The target is a GAF domain-containing protein.

Target sequence: MINSYLQQAQLSADTRLISAELTALEQALVSTSLPEVRWHYQIPQLGEGGACSLFGYLQDEPFKLTAYVTNNEQTHTKLANLQAIVNYIQQQTGVDWYGIYQTHDTAQGKQLLKLAYHGAPSRPLFPLTADFAAGSNNVQVALSKTGRIINNVEQYLSQGGEYYTCDPKVKSEVCLPLFNRSGECVGIIDAEAFHNDFFDEKVLAVLIACCIKIPQFLV

Starting minibinder sequence: MTKLERHKKLLRMELENFESAVEQLEKTDDPEERAEILEMIELMFERIVETRAVIRKLARQIREEEER

This is the structural model for those sequences.
């Protein structure tokens, strides 16, 4: 439910707008064909410490999602729905980057795994550790389970906020938790825009409506 | 890791990324792509300046606290 999500994520938002956007999202998912699933995708080379991408350098080998998610009819359909939600958000809002991450147990411990996205290549995995959280907004949200809305990165930093700016084009960013039916945080979404104040009341309603719907399609 | 140490680490990462962008500019001939890289370099420089300013502020605060 909308109120339950807002309480868990510690957010205030217009519940009427979210309800309307949730209805619109559900209708769009029924009426459109499912997109292709990116079972592999390009990723950047990472800088020292692994927190940020090196500008202009891609890894030679694509990231293979099949190393973490078995490719079968069920998982393929779920991932296709996640990509449909990503495409819907881009179409409705024009946001410059959007991605859906699920918490996943790996040989290296728990990590956020990028399942679907729109925008530039970016790292596929974020270690869910306190040490890594110091340099990652995504990990901070996943660990705190509290949504973050930054509509002016420059102002936030100047006021003493801790935000690691890997891409200086990003002027505003929203990172929101995803919850399962038990209320556990099972992932996050990350939305990035190249303009200040991009995430107004309407855009936030679209994003939050998607956060309520996404968990049924996690793998 | 202290807040000062985290920002020094951030500065090192920003400098590494800036260097990467300069390398890409050297490899790029297309005028439109070069203009995009130059715009990115300008933005990266602005972030470096800002991060340095935060480091200076934090170092000053630590010094003032030690003098109390």
């Amino acid at each position: 439910m909308i109120n339950s999500y807002l309480q868990q994520a510690q957010l205030s938002a217009d519940t009427r707008l979210i309800s309307a956007e949730l209805t619109a999202l559900e209708q769009a998912l029924v009426s459109t064909s499912l997109p292709e699933v990116r079972w592999h995708y390009q990723i950047p080379q990472l800088g020292e410490g692994g927190a940020c991408s090196l500008f202009g350098y891609l890894q030679d080998e694509p990231f293979k999602l099949t190393a973490y998610v078995t490719n079968n009819e069920q998982t393929h359909t779920k991932l296709a729905n996640l990509q449909a939600i990503v495409n819907y958000i881009q179409q409705q809002t024009g946001v410059d980057w959007y991605g859906i991450y699920q918490t996943h147990d790996t040989a290296q411990g728990k990590q956020l795994l990028k399942l679907a996205y729109h925008g530039a290549p970016s790292r596929p995995l974020f270690p869910l550790t306190a040490d890594f959280a110091a340099g990652s907004n995504n990990v901070q949200v996943a660990l705190s389970k509290t949504g973050r809305i930054i509509n002016n990165v420059e102002q936030y930093l100047s006021q003493g906020g801790e935000y690691y700016t890997c891409d200086p084009k990003v002027k505003s960013e929203v990172c929101l938790p995803l919850f399962n039916r038990s209320g556990e945080c099972v992932g996050i979404i990350d939305a990035e825009a190249f303009h200040n104040d991009f995430f107004d009341e309407k855009v936030l309603a679209v994003l939050i409506a998607c956060c309520i719907k996404i968990p049924q399609f996690l793998v | 890791m202290t807040k000062l140490e985290r920002h020094k680490k951030l500065l090192r990462m920003e400098l590494e990324n800036f260097e990467s962008a300069v390398e890409q500019l050297e490899k790029t001939d297309d005028p439109e792509e070069r203009a995009e890289i130059l715009e990115m370099i300008e933005l990266m420089f602005e972030r470096i300046v800002e991060t340095r300013a935060v480091i200076r502020k934090l170092a000053r605060q630590i010094r003032e606290e030690e003098e109390r």

All structures and binding effects here are computed predictions, and only experiments could confirm them.

What happens when Ala59Lys is made in the binder's second helix? Binding is predicted to be severely impaired, so the starting sequence remains the working design. Ala59 has no steady contact with the target, yet the mutant cannot be placed reliably. The contacts do not explain why.

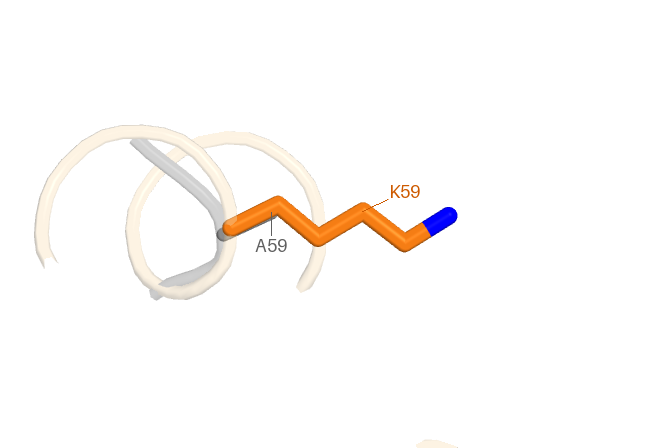
Ala59Lys is overlaid on the earlier pose, with the old side chain gray and the new one orange; target residues, blue in these close-ups, are too distant to appear. In every panel, a dashed line is a polar contact in that particular model; the text follows the consensus of the predictions, so the two can differ.

How does Ala21Pro/Met40Gln, with a substitution in each helix, fare? It is predicted to impair binding greatly and is dropped. Ala21 and Met40 both touch target Phe55, and Met40 also reaches Pro168 and Lys169, but the mutant has no dependable pose. Proline may disrupt the first helix, though the two effects cannot be separated.

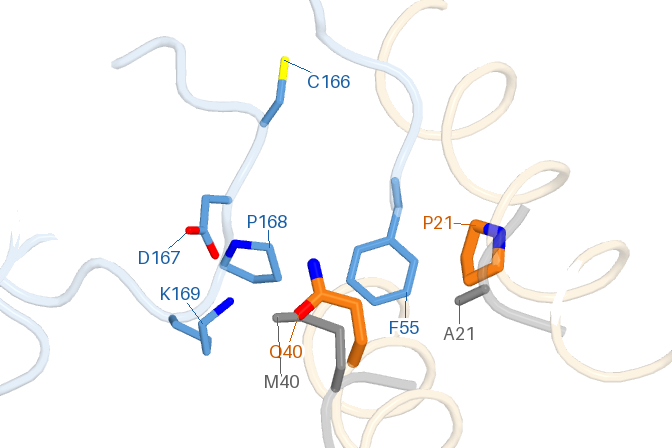
Ala21Pro/Met40Gln is shown with target Phe55 and Cys166 through Lys169.

What does Glu50Ile do in the second helix? It is predicted to improve binding and joins the working design. Glu50 sits near target Glu154, like charge against like, whereas isoleucine rests against Glu154 and Leu157. Trading repulsion for nonpolar contact probably helps. Binder Arg47 also gains a hydrogen bond to the target's Pro168 backbone, although binder Glu46 now lies near Glu154.

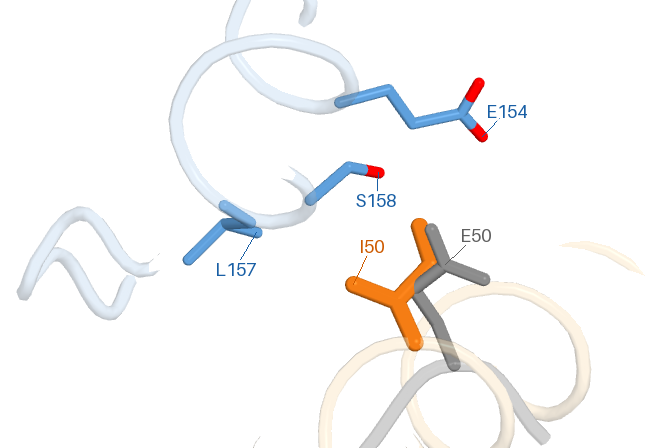
Glu50Ile is shown with target Glu154, Leu157 and Ser158.

And Leu43Phe, in the same helix? The prediction is much weaker binding, and leucine stays. Leu43 touches target Pro168 and Lys169, while phenylalanine meets Cys166 and Pro168. The first helix gains some contacts, but its Glu16 loses target Gly47 and Glu48, suggesting that the bulky ring shifts the whole binder.

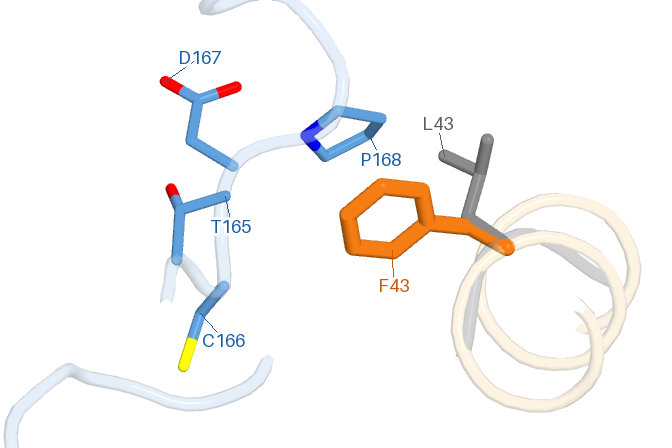
Leu43Phe is shown with target Thr165 through Pro168, the old binder overlaid on the new pose.

What about Glu16Leu/Leu43Tyr? This pair is expected to impair binding severely and is set aside. No reliable pose emerges. Leucine cannot supply Glu16's side-chain hydrogen bonding near the target's Glu48 backbone, and tyrosine puts another ring beside target Pro168. Either could be responsible.

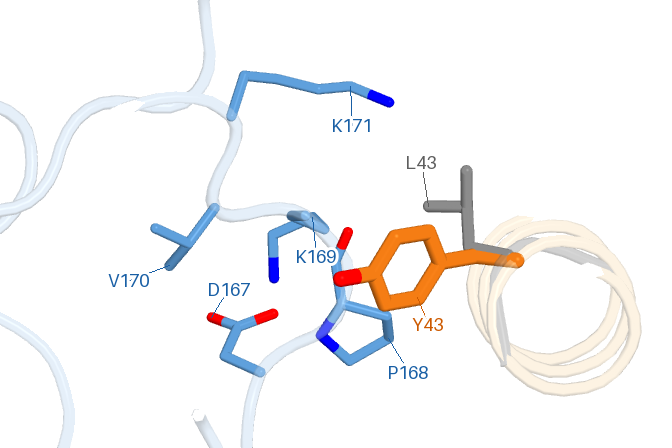
Leu43Tyr is overlaid on the earlier pose beside target Asp167 through Lys171.

How does Lys3Gln/Leu43Ala compare with the working design? Predicted binding is impaired, so neither substitution is kept. In the first helix, Gln3 still touches target Glu162 but lacks lysine's hydrogen bond to the Gly160 backbone. Ala43 keeps Pro168 and loses Lys169. Both positions give something up, so the cost cannot be assigned to one.

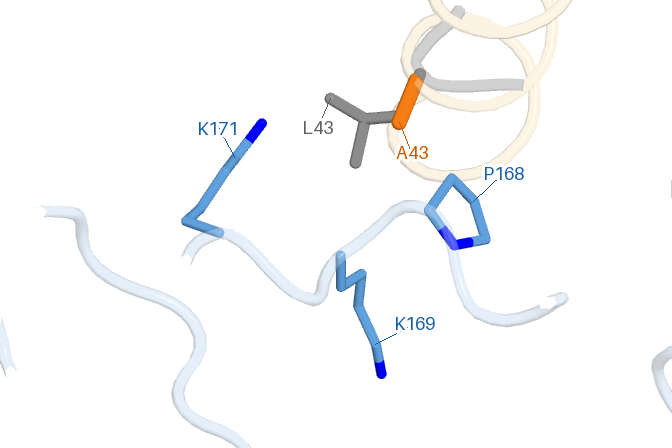
Leu43Ala is shown with target Pro168, Lys169 and Lys171.

What follows from Gln24Tyr in the first helix? Binding is predicted to improve, and this mutant becomes the working design. Glutamine touches target Phe55 and Gly56 and hydrogen-bonds to the Gly56 backbone. Tyrosine gives up that bond but extends to Tyr57, and its broad ring plausibly suits this aromatic loop. Elsewhere, binder His7 replaces Lys3 in bonding to target Gly160, and Lys9 bonds to the Asp131 backbone, while Ser20 and Glu23 lose Tyr57.

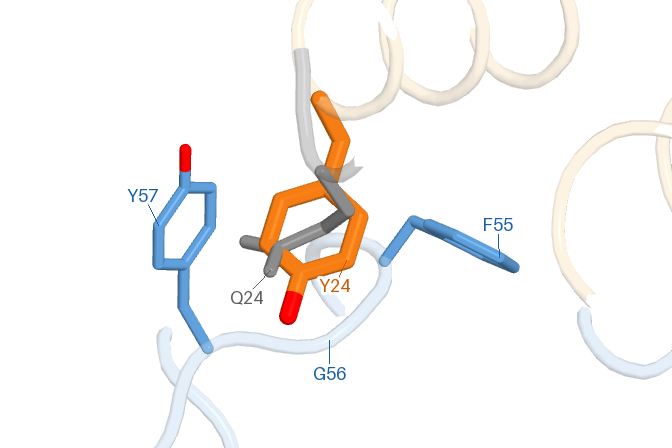
Gln24Tyr is shown with target Phe55, Gly56 and Tyr57.

What is the effect of Glu14Leu/Tyr24Leu, both in the first helix? A large impairment of binding is predicted, and the pair is discarded. Position 14 touches target Tyr164 before and after. Leu24 retains Phe55 but loses Gly56 and Tyr57. Reduced coverage of the loop is a likely cause, though Leu14 may contribute.

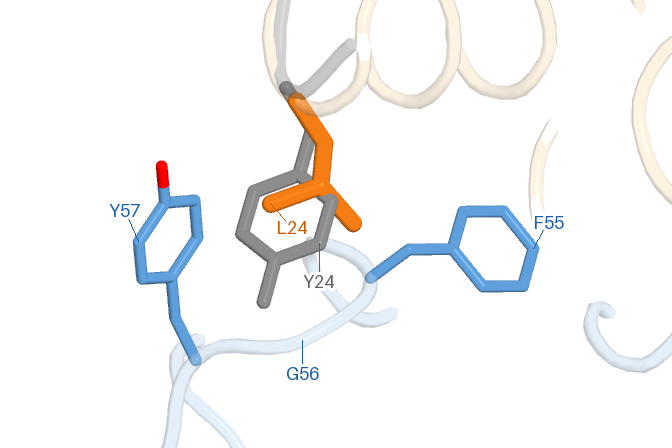
Tyr24Leu is shown with target Phe55, Gly56 and Tyr57.

How does Met40Asp perform in the second helix? The substitution is predicted to improve binding and is carried forward. Like methionine, aspartate touches target Phe55 and Pro168, and it turns the contact with Lys169 into a salt bridge. A shorter, polar side chain may suit this spot beside a charged residue.

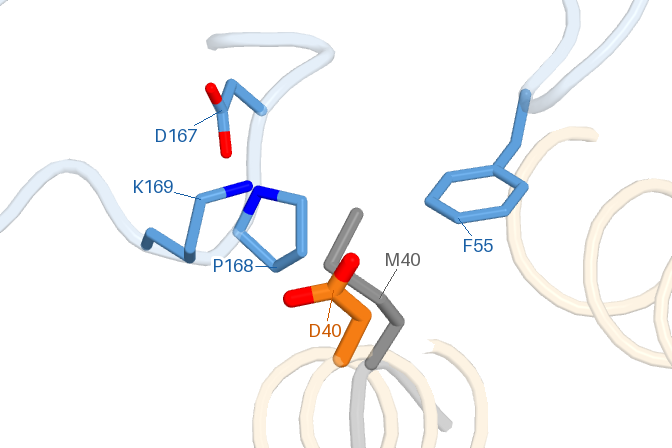
Met40Asp is shown with target Phe55, Asp167, Pro168 and Lys169.

Where does Leu43Thr leave the design? Predicted binding is about the same, and leucine is retained. Threonine keeps target Pro168 and loses Lys169, but binder Glu36 and Asp40 add contacts with that lysine, including a salt bridge from Glu36. These may offset the loss.

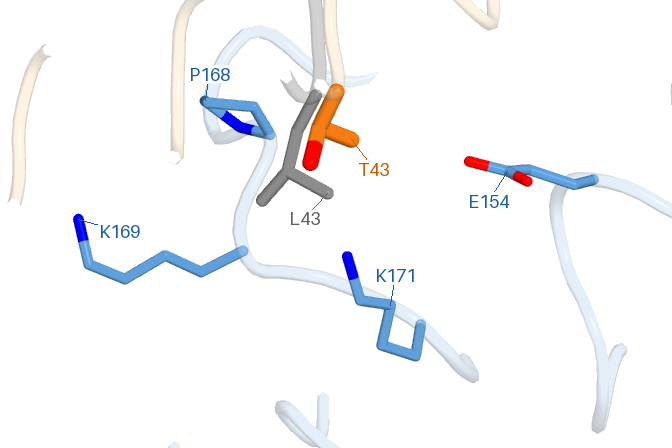
Leu43Thr is shown with target Glu154, Pro168, Lys169 and Lys171.

What comes of Ile50Arg? It is predicted to impair binding sharply, so isoleucine stays. Isoleucine now touches target Glu154, Leu157 and Ser158. Arginine forms a salt bridge with Glu154 and keeps Leu157, but Ser158 is lost, as is binder His7's bond to Gly160. With both glutamate and arginine faring worse than isoleucine, this site seems to prefer a compact nonpolar group.

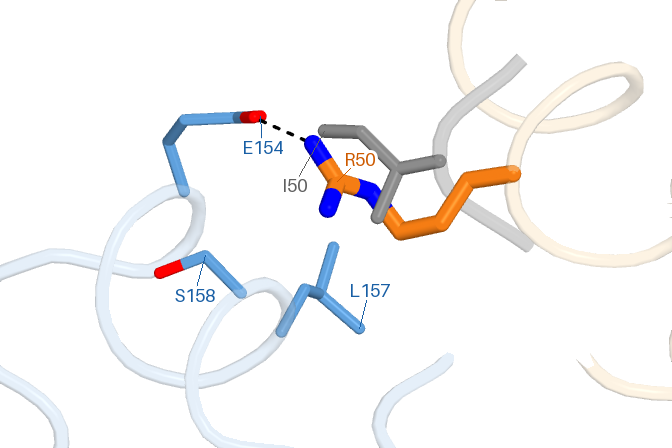
Ile50Arg is shown with target Glu154, Leu157 and Ser158.

How about Glu14Met/Glu46Arg, one in each helix? Together they are predicted to improve binding, and both enter the working design. Met14 keeps the contact with target Tyr164 and adds Leu157, a natural partner for a flexible nonpolar chain. Glu46 has no steady contact at this stage, whereas Arg46 lies against Glu154 and forms a salt bridge. Binder Lys9 also gains a salt bridge with target Asp131, and Val54 reaches Ser158, while Glu16 loses contacts. Neither substitution can be credited alone.

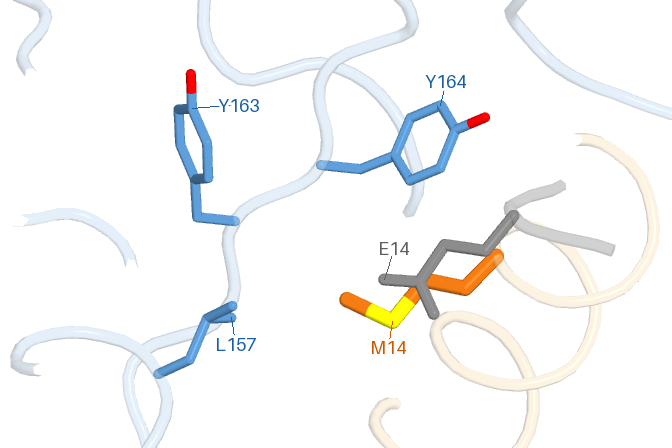
Glu14Met is shown with target Leu157, Tyr163 and Tyr164.

What does Lys27Arg bring to the first helix? Little change in binding is predicted, and it is not adopted. Both long, basic side chains hydrogen-bond to target Tyr57, so they appear interchangeable here.

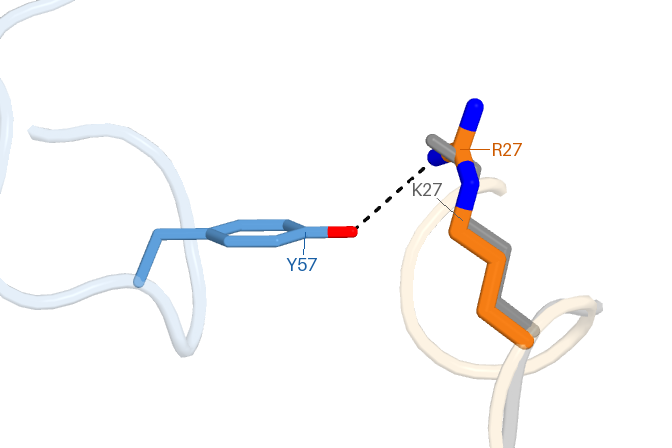
Lys27Arg is shown with target Tyr57.

And Lys9Ser, earlier in that helix? Binding is expected to stay roughly level, and lysine remains. Lys9 touches target Ala134 and holds Asp131 through a salt bridge and a bond to its backbone. Serine makes no lasting contact, which suggests that these interactions contribute little overall.

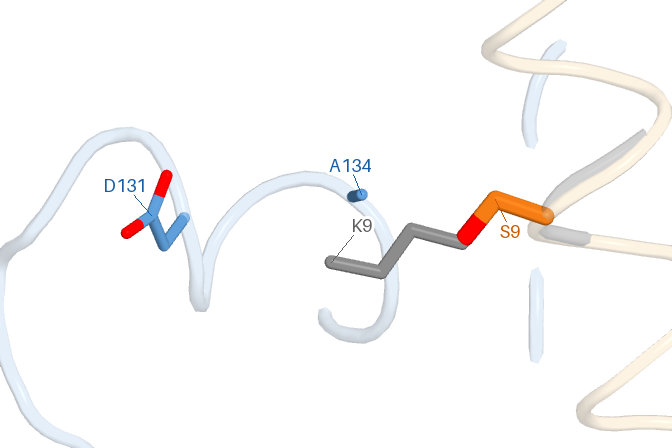
Lys9Ser is shown with target Asp131 and Ala134.

What happens with Asp40Ser? The mutant is predicted to bind about as well, and the working design keeps aspartate. Serine touches only target Phe55, giving up Pro168 and the Lys169 salt bridge, while binder Leu43 picks up Lys171. The earlier gain from aspartate may therefore owe more to a short polar side chain than to its charge.

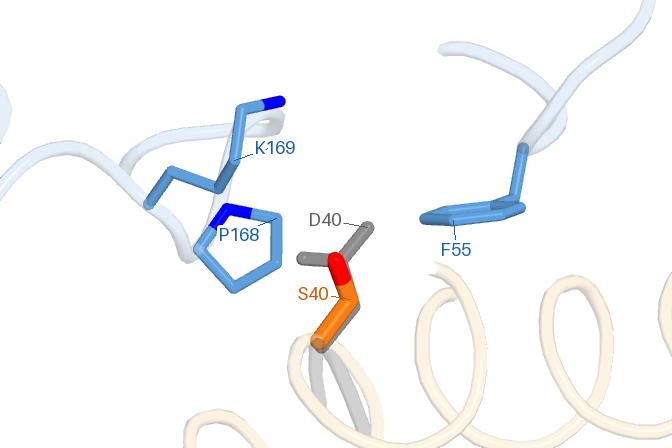
Asp40Ser is shown with target Phe55, Pro168 and Lys169.

How does Asn17Gln fare in the first helix? It leaves predicted binding essentially unchanged and is not kept. Asparagine hydrogen-bonds to the target's Cys166 backbone. The longer glutamine preserves that bond, adds one to the Thr165 backbone and touches Tyr164, but binder Arg47 stops resting against Pro168. The gains and the loss may cancel.

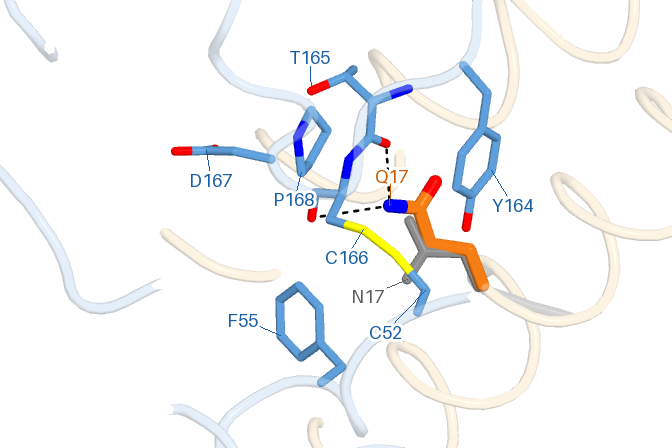
Asn17Gln is shown with target Cys52, Phe55 and Tyr164 through Pro168.

What does Leu43Thr do now that Met14 and Arg46 are present? Again no real change in binding is predicted, and leucine stays. Both side chains touch target Pro168. Binder Glu36 gains a salt bridge with Lys169, while Lys9 loses its bridge with Asp131 and Arg46 fits less closely against Glu154.

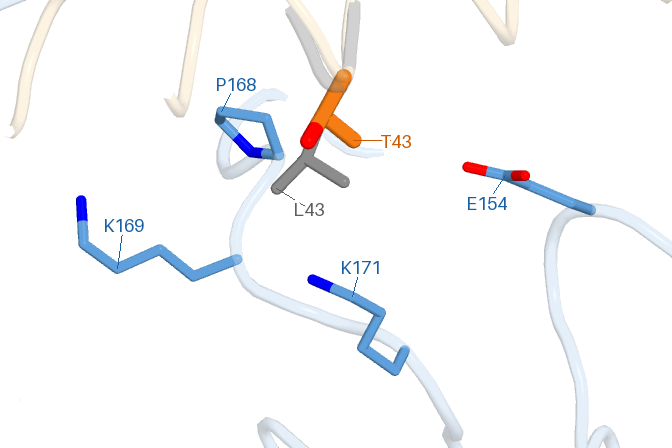
Leu43Thr is shown with target Glu154, Pro168, Lys169 and Lys171.

The best design overall carries Glu14Met/Gln24Tyr/Met40Asp/Glu46Arg/Glu50Ile. It is predicted to bind far better than the starting minibinder, and its interface is modelled with confidence.

Final sequence: MTKLERHKKLLRMMLENFESAVEYLEKTDDPEERAEILEDIELMFRRIVITRAVIRKLARQIREEEER

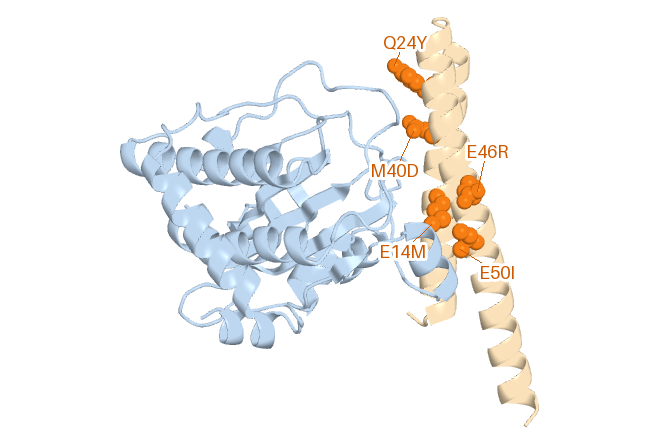
The final complex has the target in pale blue and the binder in pale orange, with side chains that differ from the start as orange spheres.

For this target, the predictions favor a binder that covers the Phe55 to Tyr57 loop, the Tyr164 to Lys169 stretch and the helix bearing Glu154, Leu157 and Ser158. At the first loop they favor tyrosine at binder position 24, with Ala21, Ile37 and Met44 surrounding target Phe55 and a basic residue at 27 reaching Tyr57. Along the second stretch, an amide at binder position 17 and Arg47 bond to the target backbone, a short polar residue suits 40, and leucine or threonine suits 43. Against the target helix, they favor isoleucine at binder position 50, along with Met14 and Arg46, which are supported only as a pair.

The predictions argue against either charge at binder position 50, an aromatic ring at 43 and lysine at 59. Proline at 21, leucine at 16 or 24 and alanine at 43 are suspect, though each appears only alongside another substitution. Close nonpolar contact seems a better guide than salt bridges alone, since those at binder positions 9 and 40 can each be lost with little predicted effect.